# Antibody swaps against lambda Cro

How can an antibody hold a surface where oily side chains sit directly beside charged ones? This site on Cro, a DNA-binding regulatory protein from phage lambda, presents methionine, phenylalanine and isoleucine among charges and backbone groups that need polar partners once water is displaced.

Target sequence: MEQRITLKDYAMRFGQTKTAKDLGVYQSAINKAIHAGRKIFLTINADGSVYAEEVKPFPSNKKTTA

Starting antibody Fv: VH: EVQLVQSGAEVKKPGESLKISCKGSGYTFTDYPIGWVRQMPGKGLEWMGMINPADGDIYYSEKFKVQVTISADKSISTAYLQWSSLKASDTAMYYCARFPKGLKRLNVYWGQGTLVTVSS VL: DIVMTQTPLSLSVTPGQPASISCRSSQSVQLTKRLTFLHWYLQKPGQSPQLLIYEVSNRASGVPDRFSGSGSGTDFTLKISRVEAEDVGVYYCMQDLQSPYTFGQGTKVEIK

Modelled complex:
């Protein structure tokens, strides 16, 4: 059964450069996401490949008072 | 042989700055993260944060994020823990430790500790 | 934060007798069936902590086979089959799955 690790925790163990390579993005995107505190979770597949999912609040925009 | 050698004990007054060091040898310094662990007198172990020396990425425990600065100088294989203004509550033993990289099952190596005493 | 809770916090053992220390995590520290980020450290009096058991049950280099670890998910146990004088110190469980890395409160093991 697949388990999930946060992007931050993955980057701490593997380094941001390796993390960026594993996810197919620039290292700056990894650094920015971590520092913004985005809730991103990685799944490590049996073949060693990884993919990420982001958890966001719903609704994403609060109602504006009239 | 992997070794982490820390700077010597410090006796300081509240409000003073301090930077303590942890020099790694016997391995490629940039291959492994270095973490800092605090042990207050008679208390347990608290992970403070960690630096990856290869890219300079720094990860703090939220409790310590604004209290200390973690840094490294990879040209001399040395990690640092720094306070801009010490408090009496900073009196503790501070350990550096080399944490595992990736998913590999590797030993964690600890420095000998640096006792920091902050008193009037 | 993942809270690590040890029981007992203090243990007084007759030499040659077994000892057992429990560690419970507030959430699973098991990433896969084969990867569990639960470790045991020993801090002998006046010394730095030293890794004793990594990933639940694997003895670190130089650790005698009287030390064993077991458990899964959130429940873990360290056992010492026959406590010796050099085993005195504080034992900590620790997780490094999720930042901040956290230690249990420690279990002080003494000889009667």
């Amino acid at each position: 059964m697949e388990q999930r690790i946060t992007l931050k925790d993955y980057a701490m163990r593997f380094g941001q450069t390796k993390t960026a390579k594993d996810l197919g993005v620039y290292q700056s995107a990894i650094n920015k996401a971590i520092h913004a505190g985005r809730k991103i979770f990685l799944t490590i597949n049996a073949d060693g490949s990884v993919y990420a999912e982001e958890v966001k609040p719903f609704p994403s925009n609060k109602k504006t008072t009239a | 042989e992997v070794q982490l050698v820390q700077s010597g004990a410090e006796v300081k007054k509240p409000g003073e700055s301090l930077k303590i060091s942890c020099k790694g040898s016997g391995y490629t310094f940039t291959d492994y993260p270095i973490g800092w662990v605090r042990q207050m007198p008679g208390k347990g172990l608290e992970w403070m944060g960690m630096i990856n020396p290869a890219d300079g990425d720094i990860y703090y425990s939220e409790k310590f994020k604004v209290q200390v600065t973690i840094s490294a100088d990879k040209s001399i294989s040395t990690a640092y823990l720094q306070w801009s203004s010490l408090k009496a509550s900073d009196t503790a033993m501070y350990y550096c430790a080399r944490f595992p990289k990736g998913l590999k099952r590797l030993n964690v190596y600890w420095g000998q500790g640096t006792l920091v005493t902050v008193s009037s | 934060d993942i809270v690590m809770t040890q029981t007992p916090l203090s243990l007084s053992v007759t030499p040659g007798q077994p000892a057992s220390i429990s560690c419970r995590s507030s959430q699973s520290v098991q990433l896969t069936k084969r990867l569990t980020f639960l470790h045991w450290y020993l801090q002998k009096p006046g010394q730095s902590p030293q890794l004793l058991i990594y990933e639940v049950s694997n003895r670190a280099s130089g650790v005698p086979d009287r030390f064993s670890g077991s458990g899964s998910g959130t429940d873990f146990t360290l056992k010492i089959s026959r406590v010796e004088a050099e085993d005195v110190g504080v034992y900590y469980c620790m997780q490094d799955l999720q930042s901040p890395y956290t230690f249990g409160q420690g279990t002080k093991v003494e000889i009667k």

Antibody residues are marked heavy or light and numbered sequentially along each chain; all others belong to Cro. Every structure and outcome here is computed rather than measured, so real binding may differ.

## Heavy D55E + light F37L

Problem: What do heavy D55E + light F37L do to the starting design?

Solution: Predicted binding is far stronger, and this design becomes the parent sequence. Heavy E55, in CDR-H2, keeps aspartate's hydrogen bond to the Q16 backbone, adds bonds to the backbone and side chain of T17, and rests against G15. Light L37, in CDR-L1, meets R13 as phenylalanine does. Glutamate's extra reach may matter, though this pairing cannot separate the swaps.

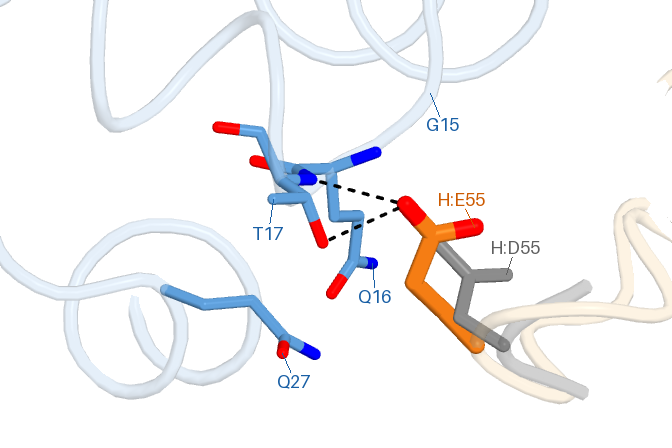
Heavy D55E beside Cro G15, Q16 and T17, with the old side chain gray, the new one orange and target residues blue. In every panel, a dashed line is a polar contact in that particular model; some don't hold up in repeat predictions, and the text doesn't count them.

## Heavy F99R

Problem: Does heavy F99R, in CDR-H3, alter the outlook?

Solution: Predicted binding is about the same, so the parent sequence stays. Neither the ring nor the arginine makes lasting contact with Cro here.

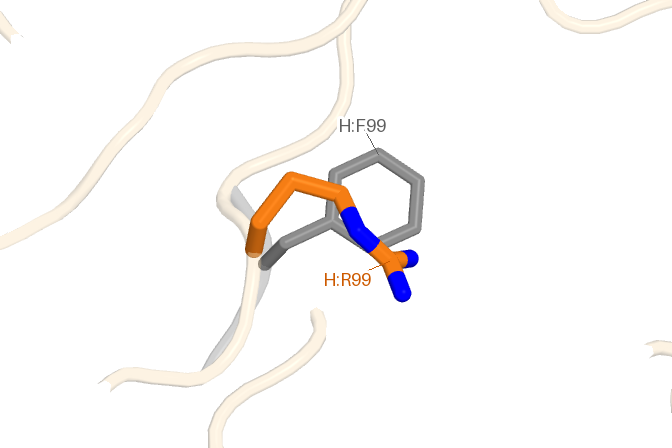
Heavy F99R, with no Cro residue near enough to draw.

## Light Q30S + L37W

Problem: How does CDR-L1 take light Q30S + L37W?

Solution: Expected affinity hardly moves, and neither swap is kept. Light position 30 only grazes Q3 either way, and tryptophan lies against R13 as leucine does. The larger ring apparently adds little.

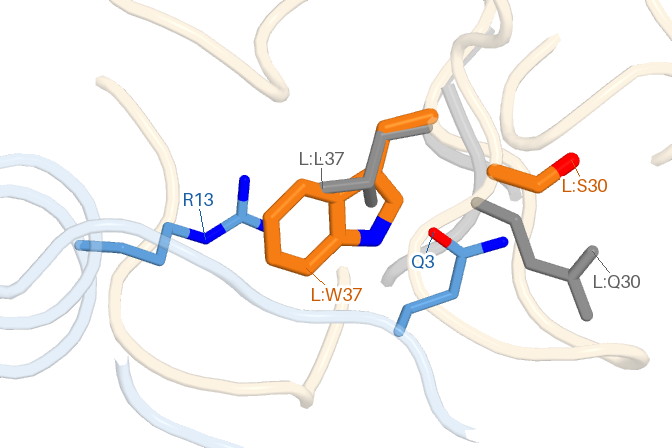
Light Q30S + L37W with Cro Q3 and R13.

## Heavy P33F + heavy F99R + light Q98S

Problem: What follows from heavy P33F + heavy F99R + light Q98S?

Solution: This is a better predicted binder and the new parent sequence. In CDR-H1, heavy F33 covers M12 and R13, where proline has no steady contact. Heavy R99 now hydrogen-bonds to the M12 backbone, despite approaching the positive R13. Light S98, in CDR-L3, replaces packing against D9 with a hydrogen bond. Any of these could contribute, although the arginine swap alone makes little difference.

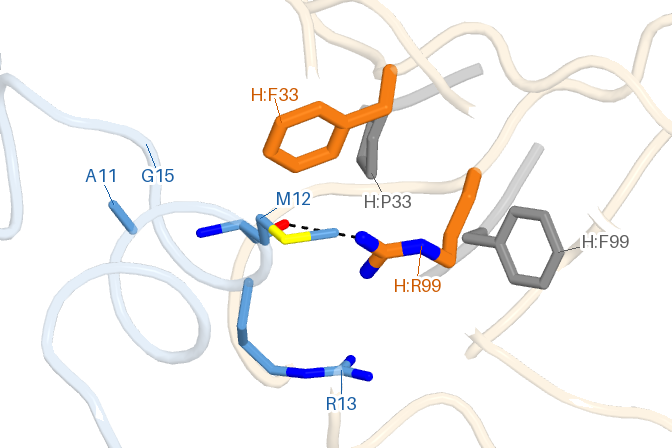
Heavy P33F + F99R near Cro A11, M12, R13 and G15.

## Light L35N

Problem: What is the effect of light L35N in CDR-L1?

Solution: It is expected to help slightly and joins the parent sequence. Neither leucine nor the more polar asparagine steadily touches Cro, so the contacts leave the gain unexplained.

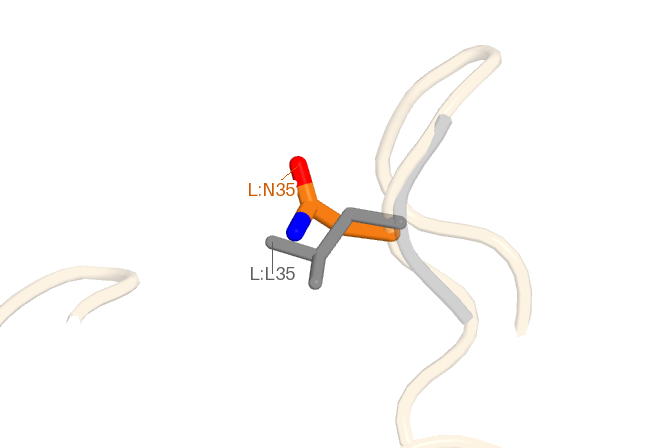
Light L35N, with no Cro residue within drawing range.

## Heavy E55D

Problem: What happens when heavy E55D shortens the acid by a carbon?

Solution: The design is predicted to bind worse, so glutamate stays. Aspartate loses the hydrogen bonds to Q16 and T17 and only brushes them, while heavy R99 loses its bond to M12. The charge is unchanged, which points to reach as the likely cause.

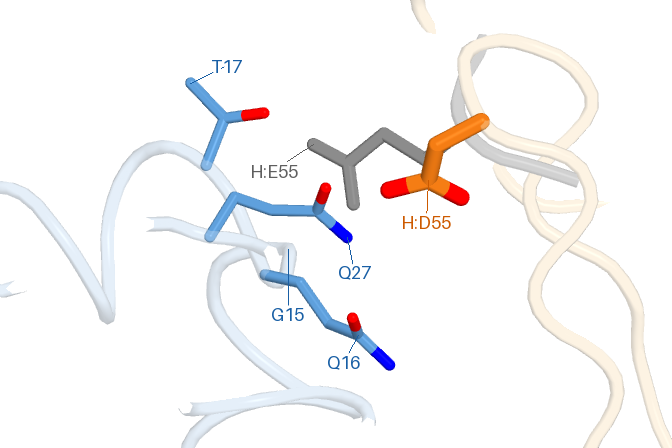
Heavy E55D beside Cro Q16, T17 and Q27.

## Light Y101L

Problem: How does light Y101L fare in CDR-L3?

Solution: It is expected to reduce affinity and is dropped. Leucine still touches M12, but heavy Y59 loses its hydrogen bond to Q16 and light T32 leaves I44. Tyrosine's shape may seat the methionine in a way that supports the wider interface.

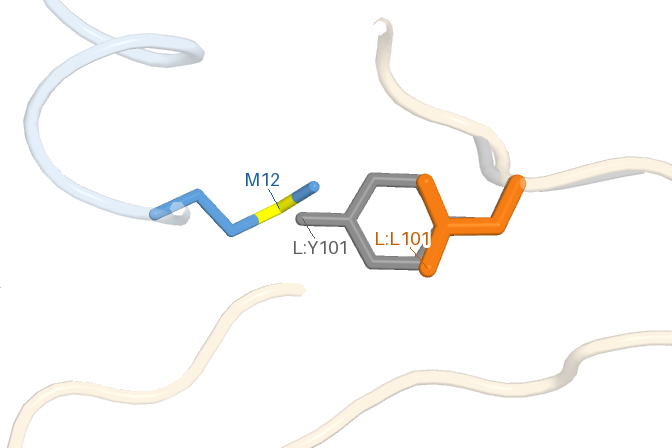
Light Y101L next to Cro M12.

## Heavy D57S + heavy G102I + light Y101W

Problem: What comes of heavy D57S + heavy G102I + light Y101W?

Solution: Predicted binding is far weaker, and the parent sequence stands. Heavy G102, in CDR-H3, hydrogen-bonds through its backbone to R13; isoleucine gives that up and leans on F14, which heavy L103 no longer touches. Heavy S57 and light W101 retain contact with Q16 and M12, respectively. A branched side chain may block glycine's close approach, but the other swaps could share the blame.

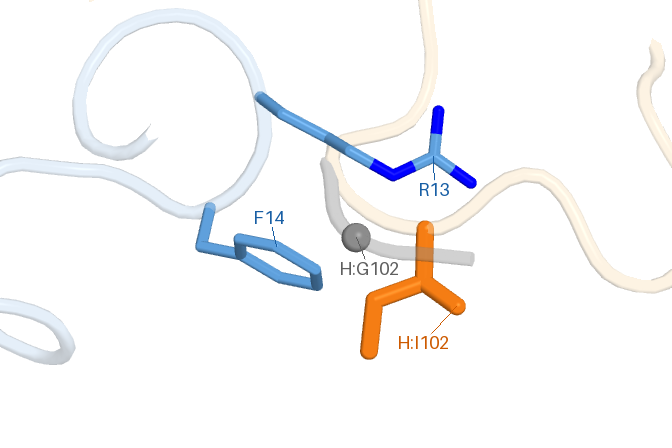
Heavy G102I with Cro R13 and F14.

## Light L97W

Problem: Does light L97W, in CDR-L3, make a difference?

Solution: The design is a comparable predicted binder and is not carried forward. Leucine skims I5, D9 and R13, whereas tryptophan spreads over Q3, R4 and I5. Light Q27 and light S28 also gain hydrogen bonds to Q3, suggesting that extra contact near Cro's N-terminus is worth little.

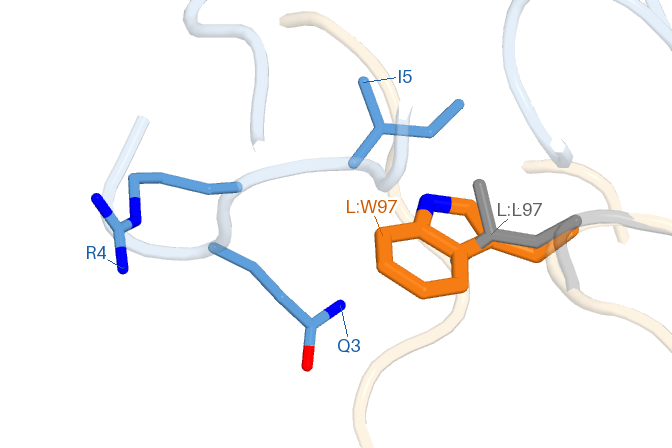
Light L97W alongside Cro Q3, R4 and I5.

## Heavy M50W + R99F

Problem: What do the aromatic swaps heavy M50W + R99F bring?

Solution: Together they are expected to hurt, and both are set aside. Heavy W50, in CDR-H2, contacts M12 as methionine does, but heavy F99 cannot supply arginine's hydrogen bond to the M12 backbone. That loss or tryptophan's rigid bulk could be responsible.

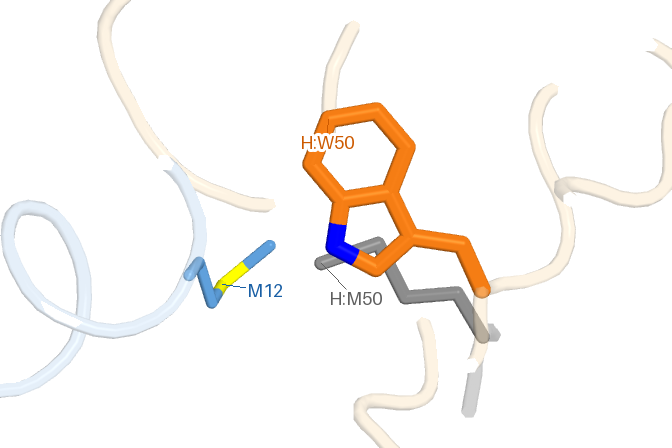
Heavy M50W beside Cro M12.

## Heavy M50L + heavy Y59A + light L97K

Problem: How do heavy M50L + heavy Y59A + light L97K compare with the parent sequence?

Solution: They give a poorer predicted binder and are not kept. Heavy L50 and heavy A59 still meet M12, but alanine lacks tyrosine's contact with K8 and hydrogen bond to Q16. Heavy W47 and light S99 also part from M12. Light K97 gains a bond to the R4 backbone, apparently too little to offset the thinner packing.

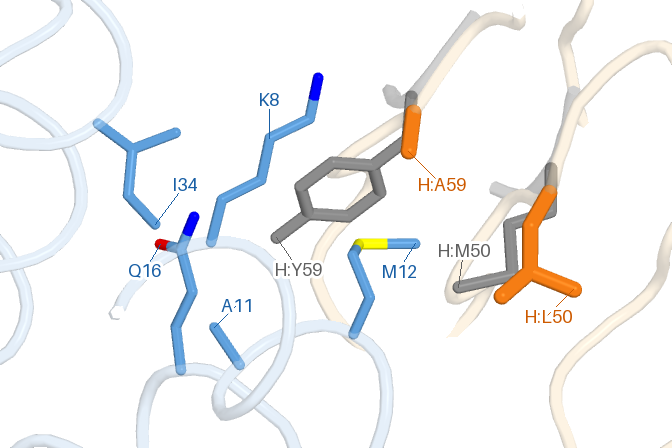
Heavy M50L + Y59A near Cro K8, M12 and Q16.

## Light L31F

Problem: What does light L31F change in CDR-L1?

Solution: Predicted binding stays roughly level, so leucine remains. Phenylalanine keeps the contacts with I5 and I44 and reaches Y10 and F14, while light T32 loses I44. Either hydrophobic side chain seems to suit this patch.

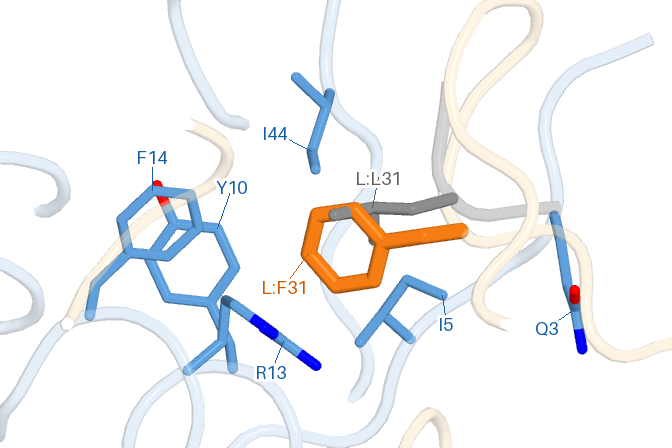
Light L31F among Cro I5, Y10, F14 and I44.

## Heavy D57N + light Y101W

Problem: Where do heavy D57N + light Y101W lead?

Solution: Predicted binding is weaker, leaving the parent sequence unchanged. Heavy N57, in CDR-H2, adds a hydrogen bond to its contact with Q16, and light W101 still meets M12. However, heavy Y59 leaves K8 and heavy R99 loses its bond to M12. Tryptophan may fit less well than tyrosine, though it is never tested alone.

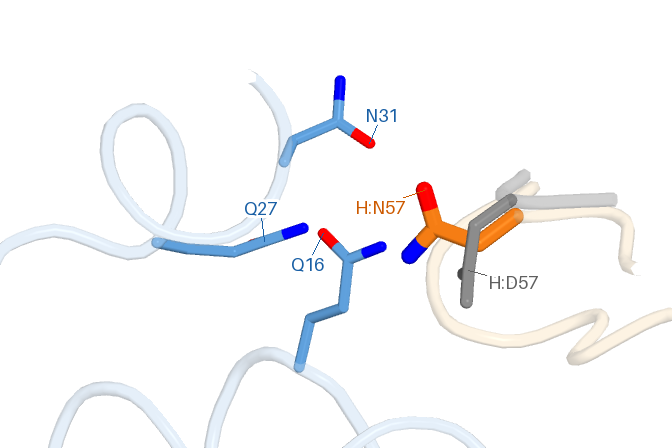
Heavy D57N with Cro Q16, Q27 and N31.

## Heavy F33Q + E55H

Problem: How does the interface respond to heavy F33Q + E55H?

Solution: The pair is expected to reduce affinity and is not adopted. Heavy Q33 trades ring packing against M12 and R13 for a hydrogen bond to the M12 backbone, while heavy R99 loses its own. Heavy H55 bonds to T17 but lacks glutamate's hold on the Q16 and T17 backbone. Either swap could account for the decline.

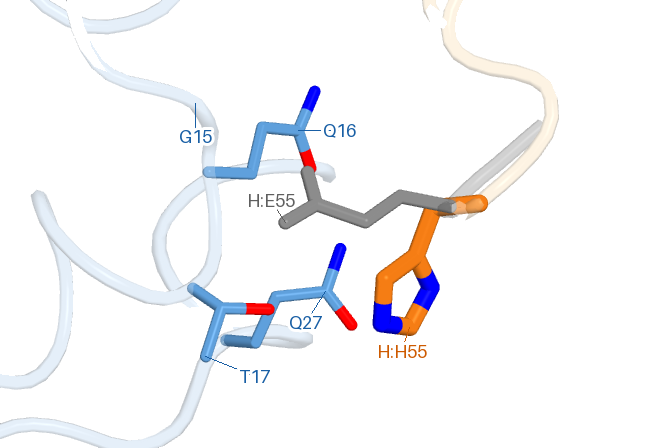
Heavy E55H beside Cro G15, Q16 and T17.

## The resulting design

The best design carries heavy P33F + D55E + F99R and light L35N + F37L + Q98S. It is a far better predicted binder than the start, with a confidently modelled interface.

Final sequence: VH: EVQLVQSGAEVKKPGESLKISCKGSGYTFTDYFIGWVRQMPGKGLEWMGMINPAEGDIYYSEKFKVQVTISADKSISTAYLQWSSLKASDTAMYYCARRPKGLKRLNVYWGQGTLVTVSS VL: DIVMTQTPLSLSVTPGQPASISCRSSQSVQLTKRNTLLHWYLQKPGQSPQLLIYEVSNRASGVPDRFSGSGSGTDFTLKISRVEAEDVGVYYCMQDLSSPYTFGQGTKVEIK

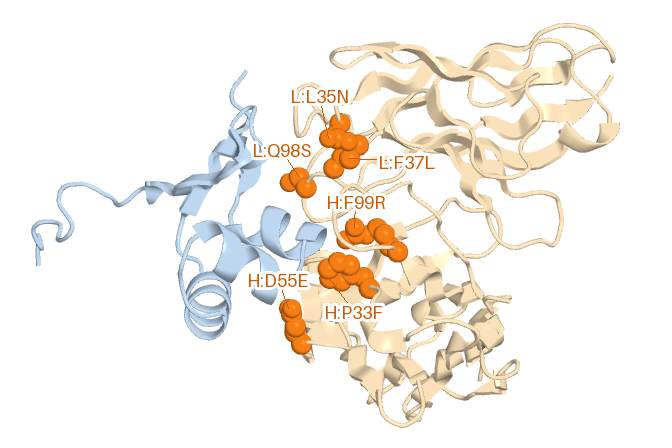
The whole complex, with Cro pale blue, the antibody pale orange and side chains that differ from the start as orange spheres.

## What Cro wants from a binder

The predictions favor a hydrophobic, largely aromatic enclosure for M12, built from heavy F33, W47, M50 and Y59 together with light Y101. Beside it, R13 takes a salt bridge from light D96 and hydrogen bonds from the backbone of heavy G102. Heavy position 55 favors glutamate, an acid long enough to engage Q16 and T17. Light S98 and heavy R99 offer hydrogen bonds to D9 and the M12 backbone, though their separate value is uncertain, and light position 31 accepts leucine or phenylalanine against I5 and I44.

The clearest things to avoid are shortening heavy E55 and replacing light Y101 with leucine. Combined swaps also caution against bulk at heavy G102, tryptophan at light position 101 and removing the ring of heavy Y59. Extra contacts near Cro's N-terminus bring no clear predicted gain.